Target, a Methanobacterium gamma-glutamylcyclotransferase: MIYFAYGSNMKFERISERIEDVEYVDIGCLFDYKLLCNKKSVDGTGKANIVYSPGDIVWGVLFGIDDNYADKLDMIEKGYEREKFEIDTDNGKINANAYISNKLTDSPPSSYYKDLIVQGAVEYYLPSDYIEYLMGLPTQD

Starting design, a 65-residue minibinder: LEEFFKKDRAFALAVAEAIFALANSNLGEEEWREFEAFREGFKVYHKAVQKLFKAWMKEKKRRRR

Modelled complex:
Amino acid sequence: MIYFAYGSNMKFERISERIEDVEYVDIGCLFDYKLLCNKKSVDGTGKANIVYSPGDIVWGVLFGIDDNYADKLDMIEKGYEREKFEIDTDNGKINANAYISNKLTDSPPSSYYKDLIVQGAVEYYLPSDYIEYLMGLPTQD
Amino acid sequence: LEEFFKKDRAFALAVAEAIFALANSNLGEEEWREFEAFREGFKVYHKAVQKLFKAWMKEKKRRRR
Repeated sequence: MIYFAYGSNMKFERISERIEDVEYVDIGCLFDYKLLCNKKSVDGTGKANIVYSPGDIVWGVLFGIDDNYADKLDMIEKGYEREKFEIDTDNGKINANAYISNKLTDSPPSSYYKDLIVQGAVEYYLPSDYIEYLMGLPTQD
Repeated sequence: LEEFFKKDRAFALAVAEAIFALANSNLGEEEWREFEAFREGFKVYHKAVQKLFKAWMKEKKRRRR
């Protein structure tokens, strides 16, 4: 399966520790969605989520993962639903699996969690104006 | 090239932090214009390095196979 990571799993070290044999494929974007840290978590902080938002863009990393690990990835993404999205890349459009949630919170993310997202975005050279957007996300600490 | 990208990522993060800090500061009109030119220059630089990175990742994959 192709997995579109837009949150803390963009960091290769982080996803590789959780799923075996993860392969980088490309970077890409999802049109008409916006990145927000509004997914409810048990620790009282917001986690990364995508929300339908015409005219906005979510950037992320496309990873290749063996289909046998899909259930394990679903367990890591507890509280999200796995759905298919069309991701635009410099090499054409790719249908990828991404995680979206309707379990929302107004609680901001921790600064630690936001830093993981920013680090992943820098690691894979996402556009600088998108990195600036990520840096502007409010945190509670 | 691998060593370059390791150093460039650290540089890119530091520049992004500086851009964010400056964008939220009290700059005068001339300093703001200079800041905007710097931000645009970094955007151009960062995109060029992105292209180099993607070419390097493709070459690395080809050599493993």

The site centred on the target's Tyr125–Pro127 loop and its flanking helices, with a neighbouring strand carrying Tyr24 and Ile27. The binder's first helix ran from target Tyr125 past Val122 to Met135. Its second crossed the loop and strand, pairing basic side chains with target Glu132, Asp129, Asp26, Asp90 and Glu23.

Nothing was measured: the structures were computed, and effects on binding were judged from their interfaces. Each step mutated the template, meaning the best binder so far.

When Leu13→Phe/Phe53→Tyr was introduced, predicted binding loosened. Binder Tyr53 kept the old contacts with target Tyr124 and Tyr125, but Phe13 left target Val122 for Val118 and Gln119, perhaps because the ring could not sit where leucine had.

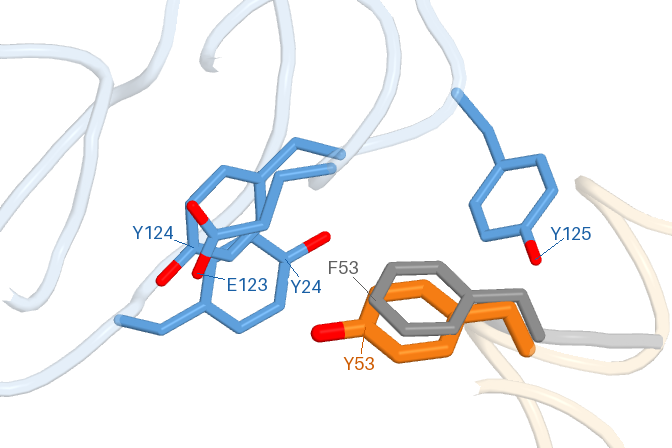
Phe53→Tyr beside target Tyr124 and Tyr125, with the old side chain gray, the new one orange and target residues blue. Dashes in these pictures mark polar contacts in a single prediction; a bond that most other predictions lack is treated as absent in the text.

In silico, the affinity of Ile19→Glu/Phe53→Leu/Lys54→Tyr fell far below the template's. The binder could not be placed reliably, so its new contacts were unknown. Putting a carboxylate near target Glu132 while removing the salt bridges to target Asp26 and Asp90 may have suited this acidic surface poorly.

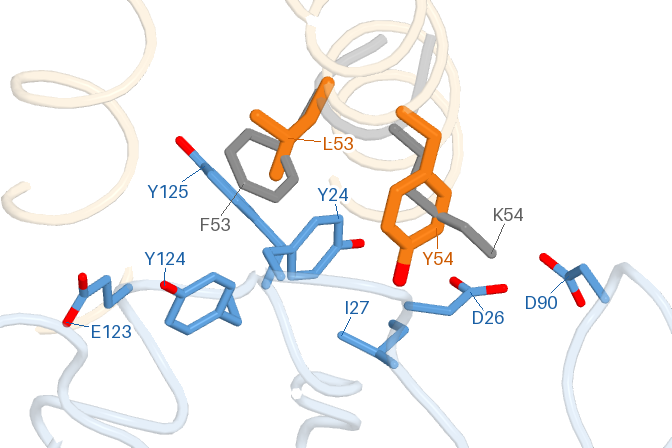
Lys54→Tyr/Phe53→Leu, overlaid on the template's pose, near target Asp26, Asp90 and Tyr124.

Arg39→Lys/Phe42→Gln severely compromised the modelled affinity. Lysine preserved the salt bridge to target Glu132, whereas glutamine gave up the phenyl ring's packing against target Ser128. That made the missing ring the likelier cause, although neither mutation was tried alone.

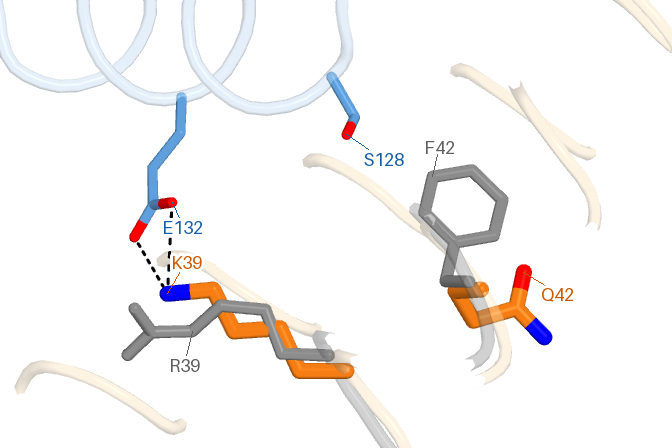
Arg39→Lys/Phe42→Gln with target Ser128 and Glu132.

For Arg39→Phe/His46→Leu/Gln50→Met, the computed result was a large loss of binding, with no dependable pose. Binder His46 and Gln50 had hydrogen-bonded to the backbone of target Leu126 and Tyr125, and binder Arg39 had paired with target Glu132. Hydrophobic side chains could reproduce none of this.

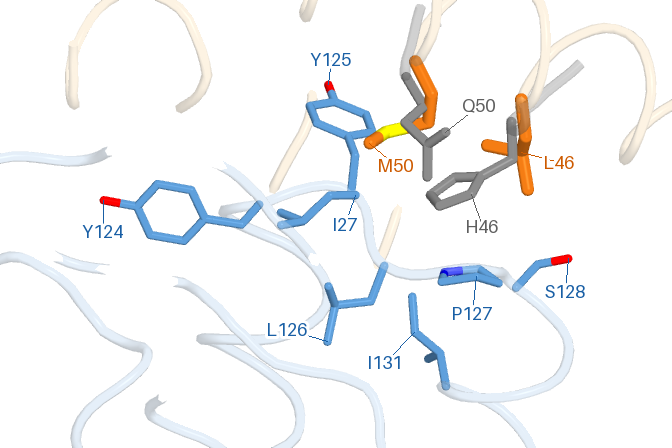
His46→Leu/Gln50→Met, overlaid on the template's pose, along target Tyr125–Ser128.

Predicted binding with Arg9→His/Met57→Lys worsened. Histidine retained arginine's contacts with target Val122, Glu123 and Tyr125, and lysine still lay against target Tyr24. The cost may have arisen further along the first helix, where binder Leu13 and Ala16 lost target Val122 and Met135, respectively.

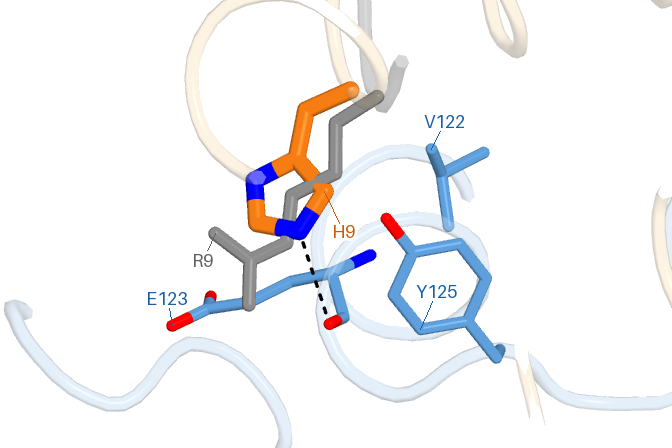
Arg9→His with target Val122, Glu123 and Tyr125.

The computed verdict on Asp8→Ile/His46→Tyr was greatly reduced binding. Isoleucine forfeited aspartate's hydrogen bond to target Tyr125 and only grazed it. Tyrosine kept the bond to the target Leu126 backbone, but binder Phe42 came off target Ser128, possibly displaced by the larger ring one turn away.

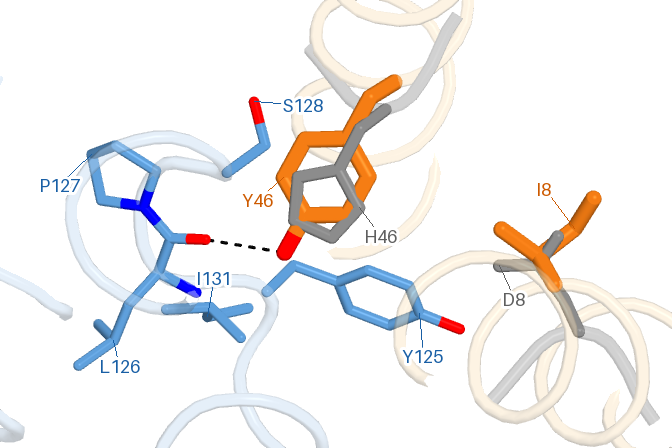
His46→Tyr/Asp8→Ile around target Tyr125–Ser128.

With Leu13→Glu/Met57→Phe in place, the model gave looser binding. Phenylalanine took over methionine's contact with target Tyr24, but glutamate only brushed target Val122, where leucine had packed. A charged group was presumably a poor partner for that hydrophobic patch.

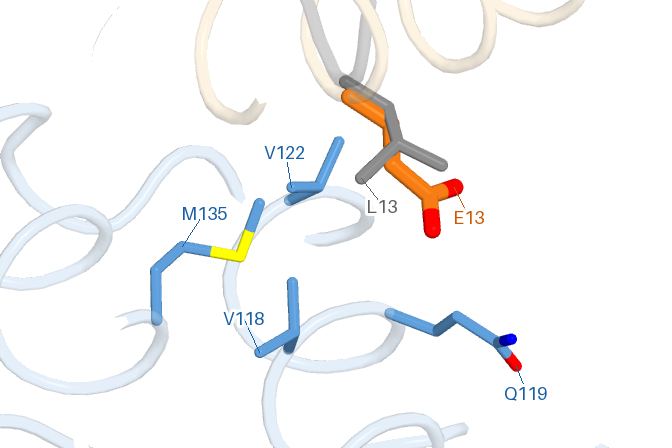
Leu13→Glu among target Gln119, Val122 and Met135.

The in silico affinity of Asp8→Leu/Ile19→Asn/Phe53→Leu declined. Asparagine gained a hydrogen bond to target Glu132, and binder Leu53 still met target Tyr124 and Tyr125. However, binder Phe5 lost target Tyr125, and position 8 held it only through a backbone hydrogen bond, which may have outweighed the gain.

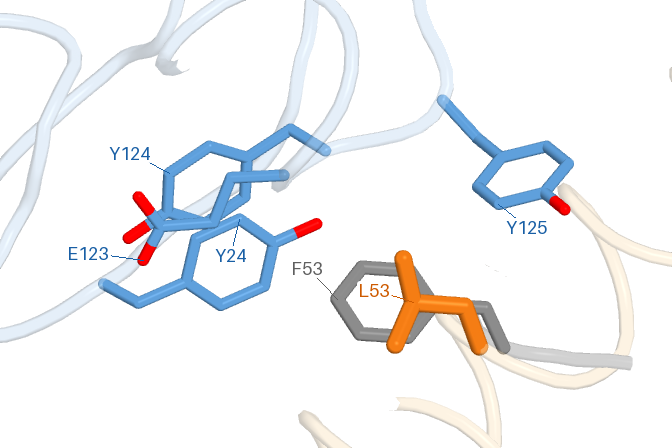
Phe53→Leu beside target Tyr124 and Tyr125.

Introduced into the binder, Phe20→Pro/Phe53→Tyr/Lys54→Phe gave a much lower predicted affinity. Proline lost target Gly136, tyrosine lost target Tyr124, and phenylalanine traded lysine's salt bridges for contact with target Tyr24. Packing around target Tyr125 also thinned, and proline, lacking an amide hydrogen, may have disturbed the first helix.

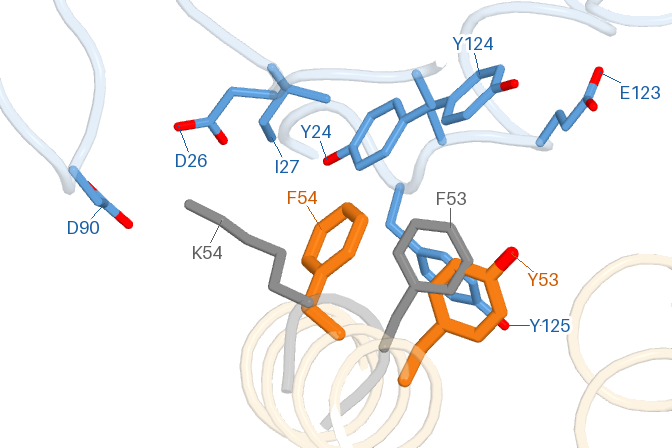
Lys54→Phe/Phe53→Tyr near target Tyr24, Ile27 and Tyr125.

For Arg9→His/Lys43→Glu, the calculation returned a loss of binding relative to the template. The charge reversal removed the salt bridge to target Asp129. Histidine again kept arginine's contacts while binder Leu13 slipped off target Val122, suggesting that it shifted the helix's seating.

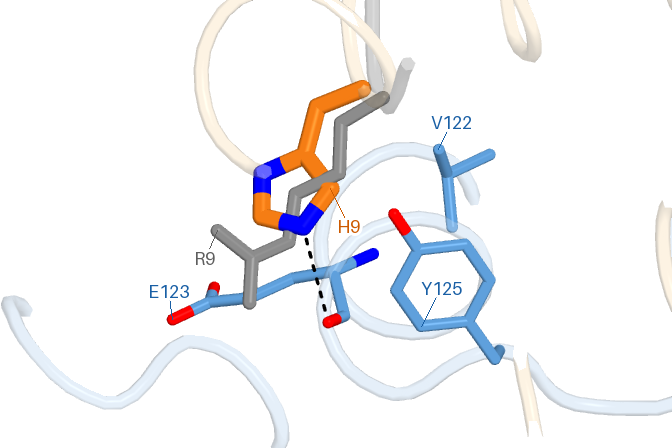
Arg9→His facing target Val122, Glu123 and Tyr125.

Modelled binding with Glu17→Pro/Gln50→Thr/Lys54→Arg worsened sharply, leaving no trustworthy pose to interpret. Proline may have distorted the helix where glutamate had touched target Met135, and threonine may have been too short to reach the target Tyr125 backbone. Arginine at least conserved the charge.

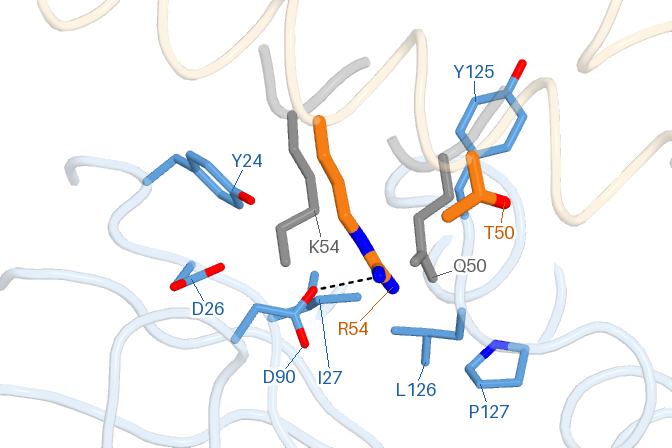
Lys54→Arg/Gln50→Thr with target Asp26, Ile27, Asp90 and Tyr125.

On Phe5→Ala/Ala16→Ser/Lys43→Glu, the predicted verdict was much weaker binding. Serine still touched target Met135, but alanine scarcely reached target Tyr125, and the bridge to target Asp129 vanished again. The losses of aromatic packing and charge pairing probably compounded each other.

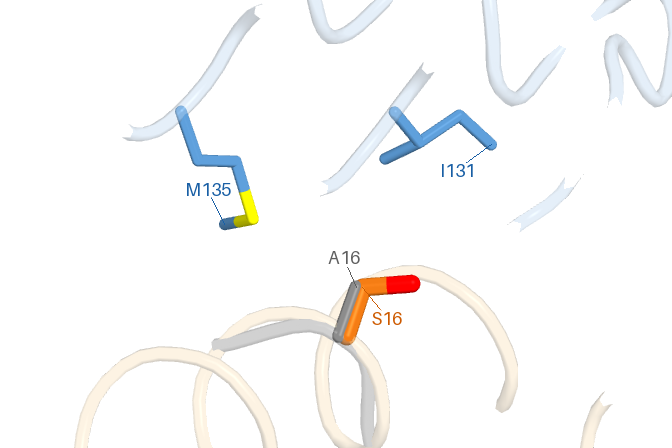
Ala16→Ser beside target Ile131 and Met135.

When Asp8→Glu/Lys54→Gly went in, predicted binding stayed about level, and the template was retained. Glutamate maintained the hydrogen bond to target Tyr125, while glycine abandoned target Asp26, Asp90 and Ile27. Binder Gln50 also lost its hydrogen bond. Either these interactions mattered little, or new ones compensated: binder Phe5 gained a backbone hydrogen bond to target Tyr125, and binder Phe53 reached target Tyr24.

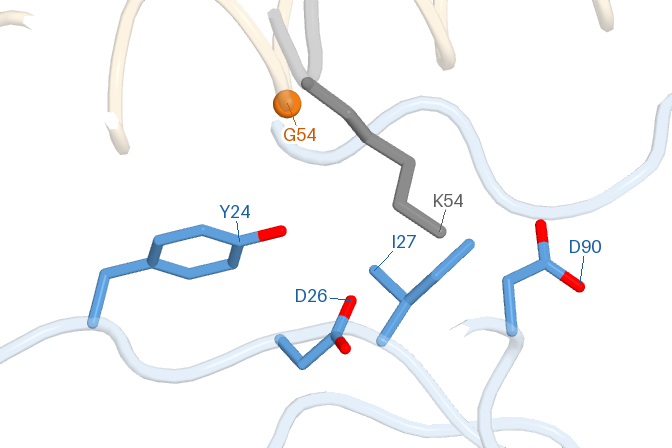
Lys54→Gly opposite target Asp26, Ile27 and Asp90.

In silico, Arg9→Met/Ala16→Tyr/Ile19→Lys dropped steeply in affinity. Tyrosine spread from target Met135 onto Val122, Ser128, Ile131 and Glu132, and lysine formed a salt bridge with target Glu132. Yet methionine lost the hydrogen bond to the target Glu123 backbone, and binder Phe42, His46 and Gln50 all shed packing, as though the tyrosine had propped up the second helix.

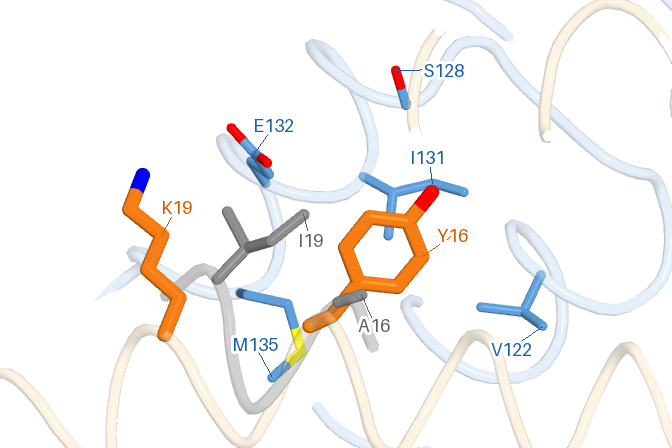
Ala16→Tyr/Ile19→Lys against target Ile131, Glu132 and Met135.

Arg9→Gln/Phe20→Tyr improved the computed affinity and became the template. Glutamine released target Val122 but kept the backbone hydrogen bond to target Glu123, while tyrosine covered target Met135 and Gly136 as phenylalanine had. Binder Ile19 settled against target Glu132, and binder Ala16 eased off target Met135. These modest shifts did not clearly explain the gain.

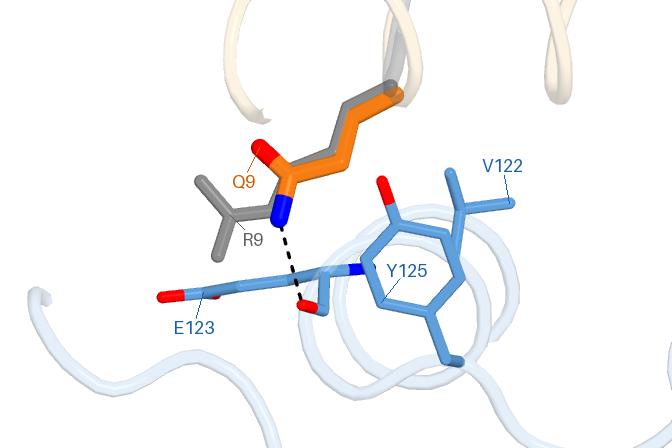
Arg9→Gln with target Val122, Glu123 and Tyr125.

For Ala16→Leu/Val49→Met/Gln50→Arg, the result was a gain in predicted binding, and all three mutations were carried forward. Leucine packed against target Ser128, Ile131 and Met135, plausibly filling space that alanine left empty without tyrosine's bulk. Methionine stayed on target Tyr125, and arginine added target Pro127 to glutamine's contacts. Some packing by binder Glu17, Lys43 and Lys54 was lost, and no mutation could be credited individually.

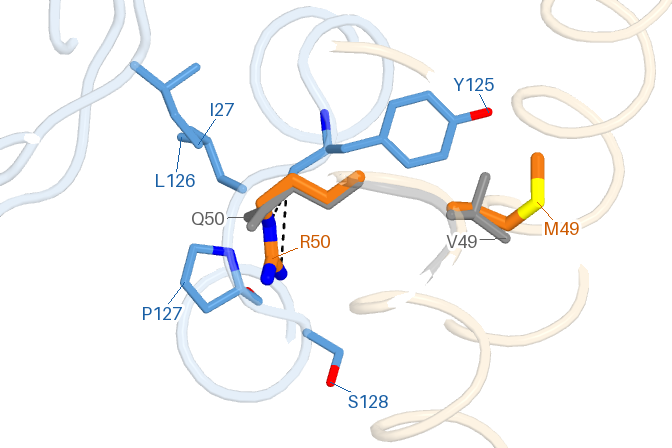
Gln50→Arg/Val49→Met near target Ile27, Tyr125 and Pro127.

Computed binding with Met49→Tyr/Lys54→Arg worsened. Tyrosine remained on target Tyr125, and arginine kept the bridges to target Asp26 and Asp90 while adding packing. Binder His46, however, lost its hydrogen bond to the target Leu126 backbone, perhaps crowded by the new ring.

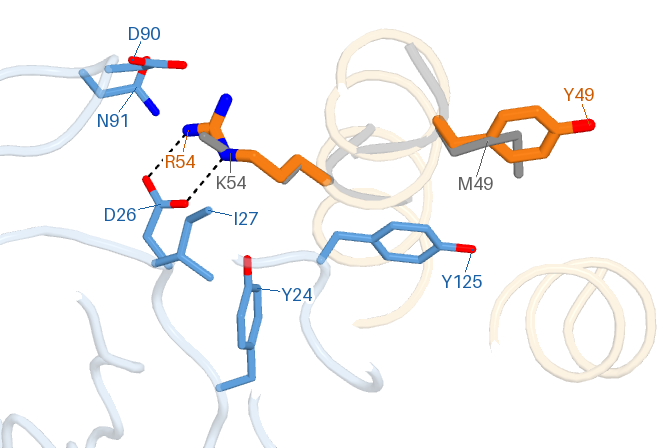
Lys54→Arg/Met49→Tyr with target Asp26, Asp90 and Tyr125.

The modelled verdict on Tyr20→Met/Phe53→Ile/Lys54→Glu was reduced binding. Methionine exchanged target Gly136 for Glu132, isoleucine lost target Tyr124, and glutamate brought a probably repulsive charge close to target Asp26. Binder Phe5, Leu13 and Leu16 also gave up contacts.

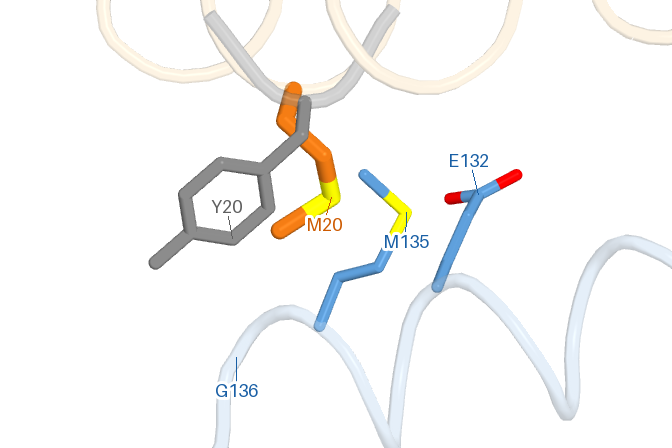
Tyr20→Met beside target Glu132, Met135 and Gly136.

The best design carried Arg9→Gln/Ala16→Leu/Phe20→Tyr/Val49→Met/Gln50→Arg. Its interface was confidently modelled, and its predicted binding was far better than at the start.

Final design: LEEFFKKDQAFALAVLEAIYALANSNLGEEEWREFEAFREGFKVYHKAMRKLFKAWMKEKKRRRR

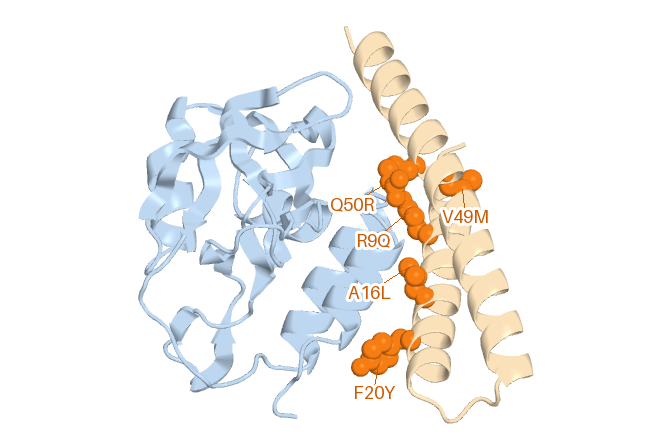
The final complex, with the target pale blue, the binder pale orange and side chains that differ from the start as orange spheres.

Because mutations came in groups, preferences at single positions remained inferences. The predictions favored enclosing target Tyr125 with phenylalanines at binder positions 5 and 53, a carboxylate at 8 and a nonaromatic hydrophobe such as methionine at 49. They also favored side chains able to hydrogen-bond to the target backbone: glutamine at 9, histidine at 46 and arginine or glutamine at 50. Against the target's helices, the preferred binder had leucines at 13 and 16, aromatic rings at 20 and 42, and positive charges at 39 and 43. The salt bridges at binder position 54 appeared more negotiable.

The predictions argued against prolines in the first helix, acids facing the target's carboxylates, hydrophobic replacements for hydrogen-bonding residues, and large rings at binder positions 13, 16, 46 and 49. Extra contacts tended not to pay when they came at the expense of the binder's hold on target Tyr125–Ser128.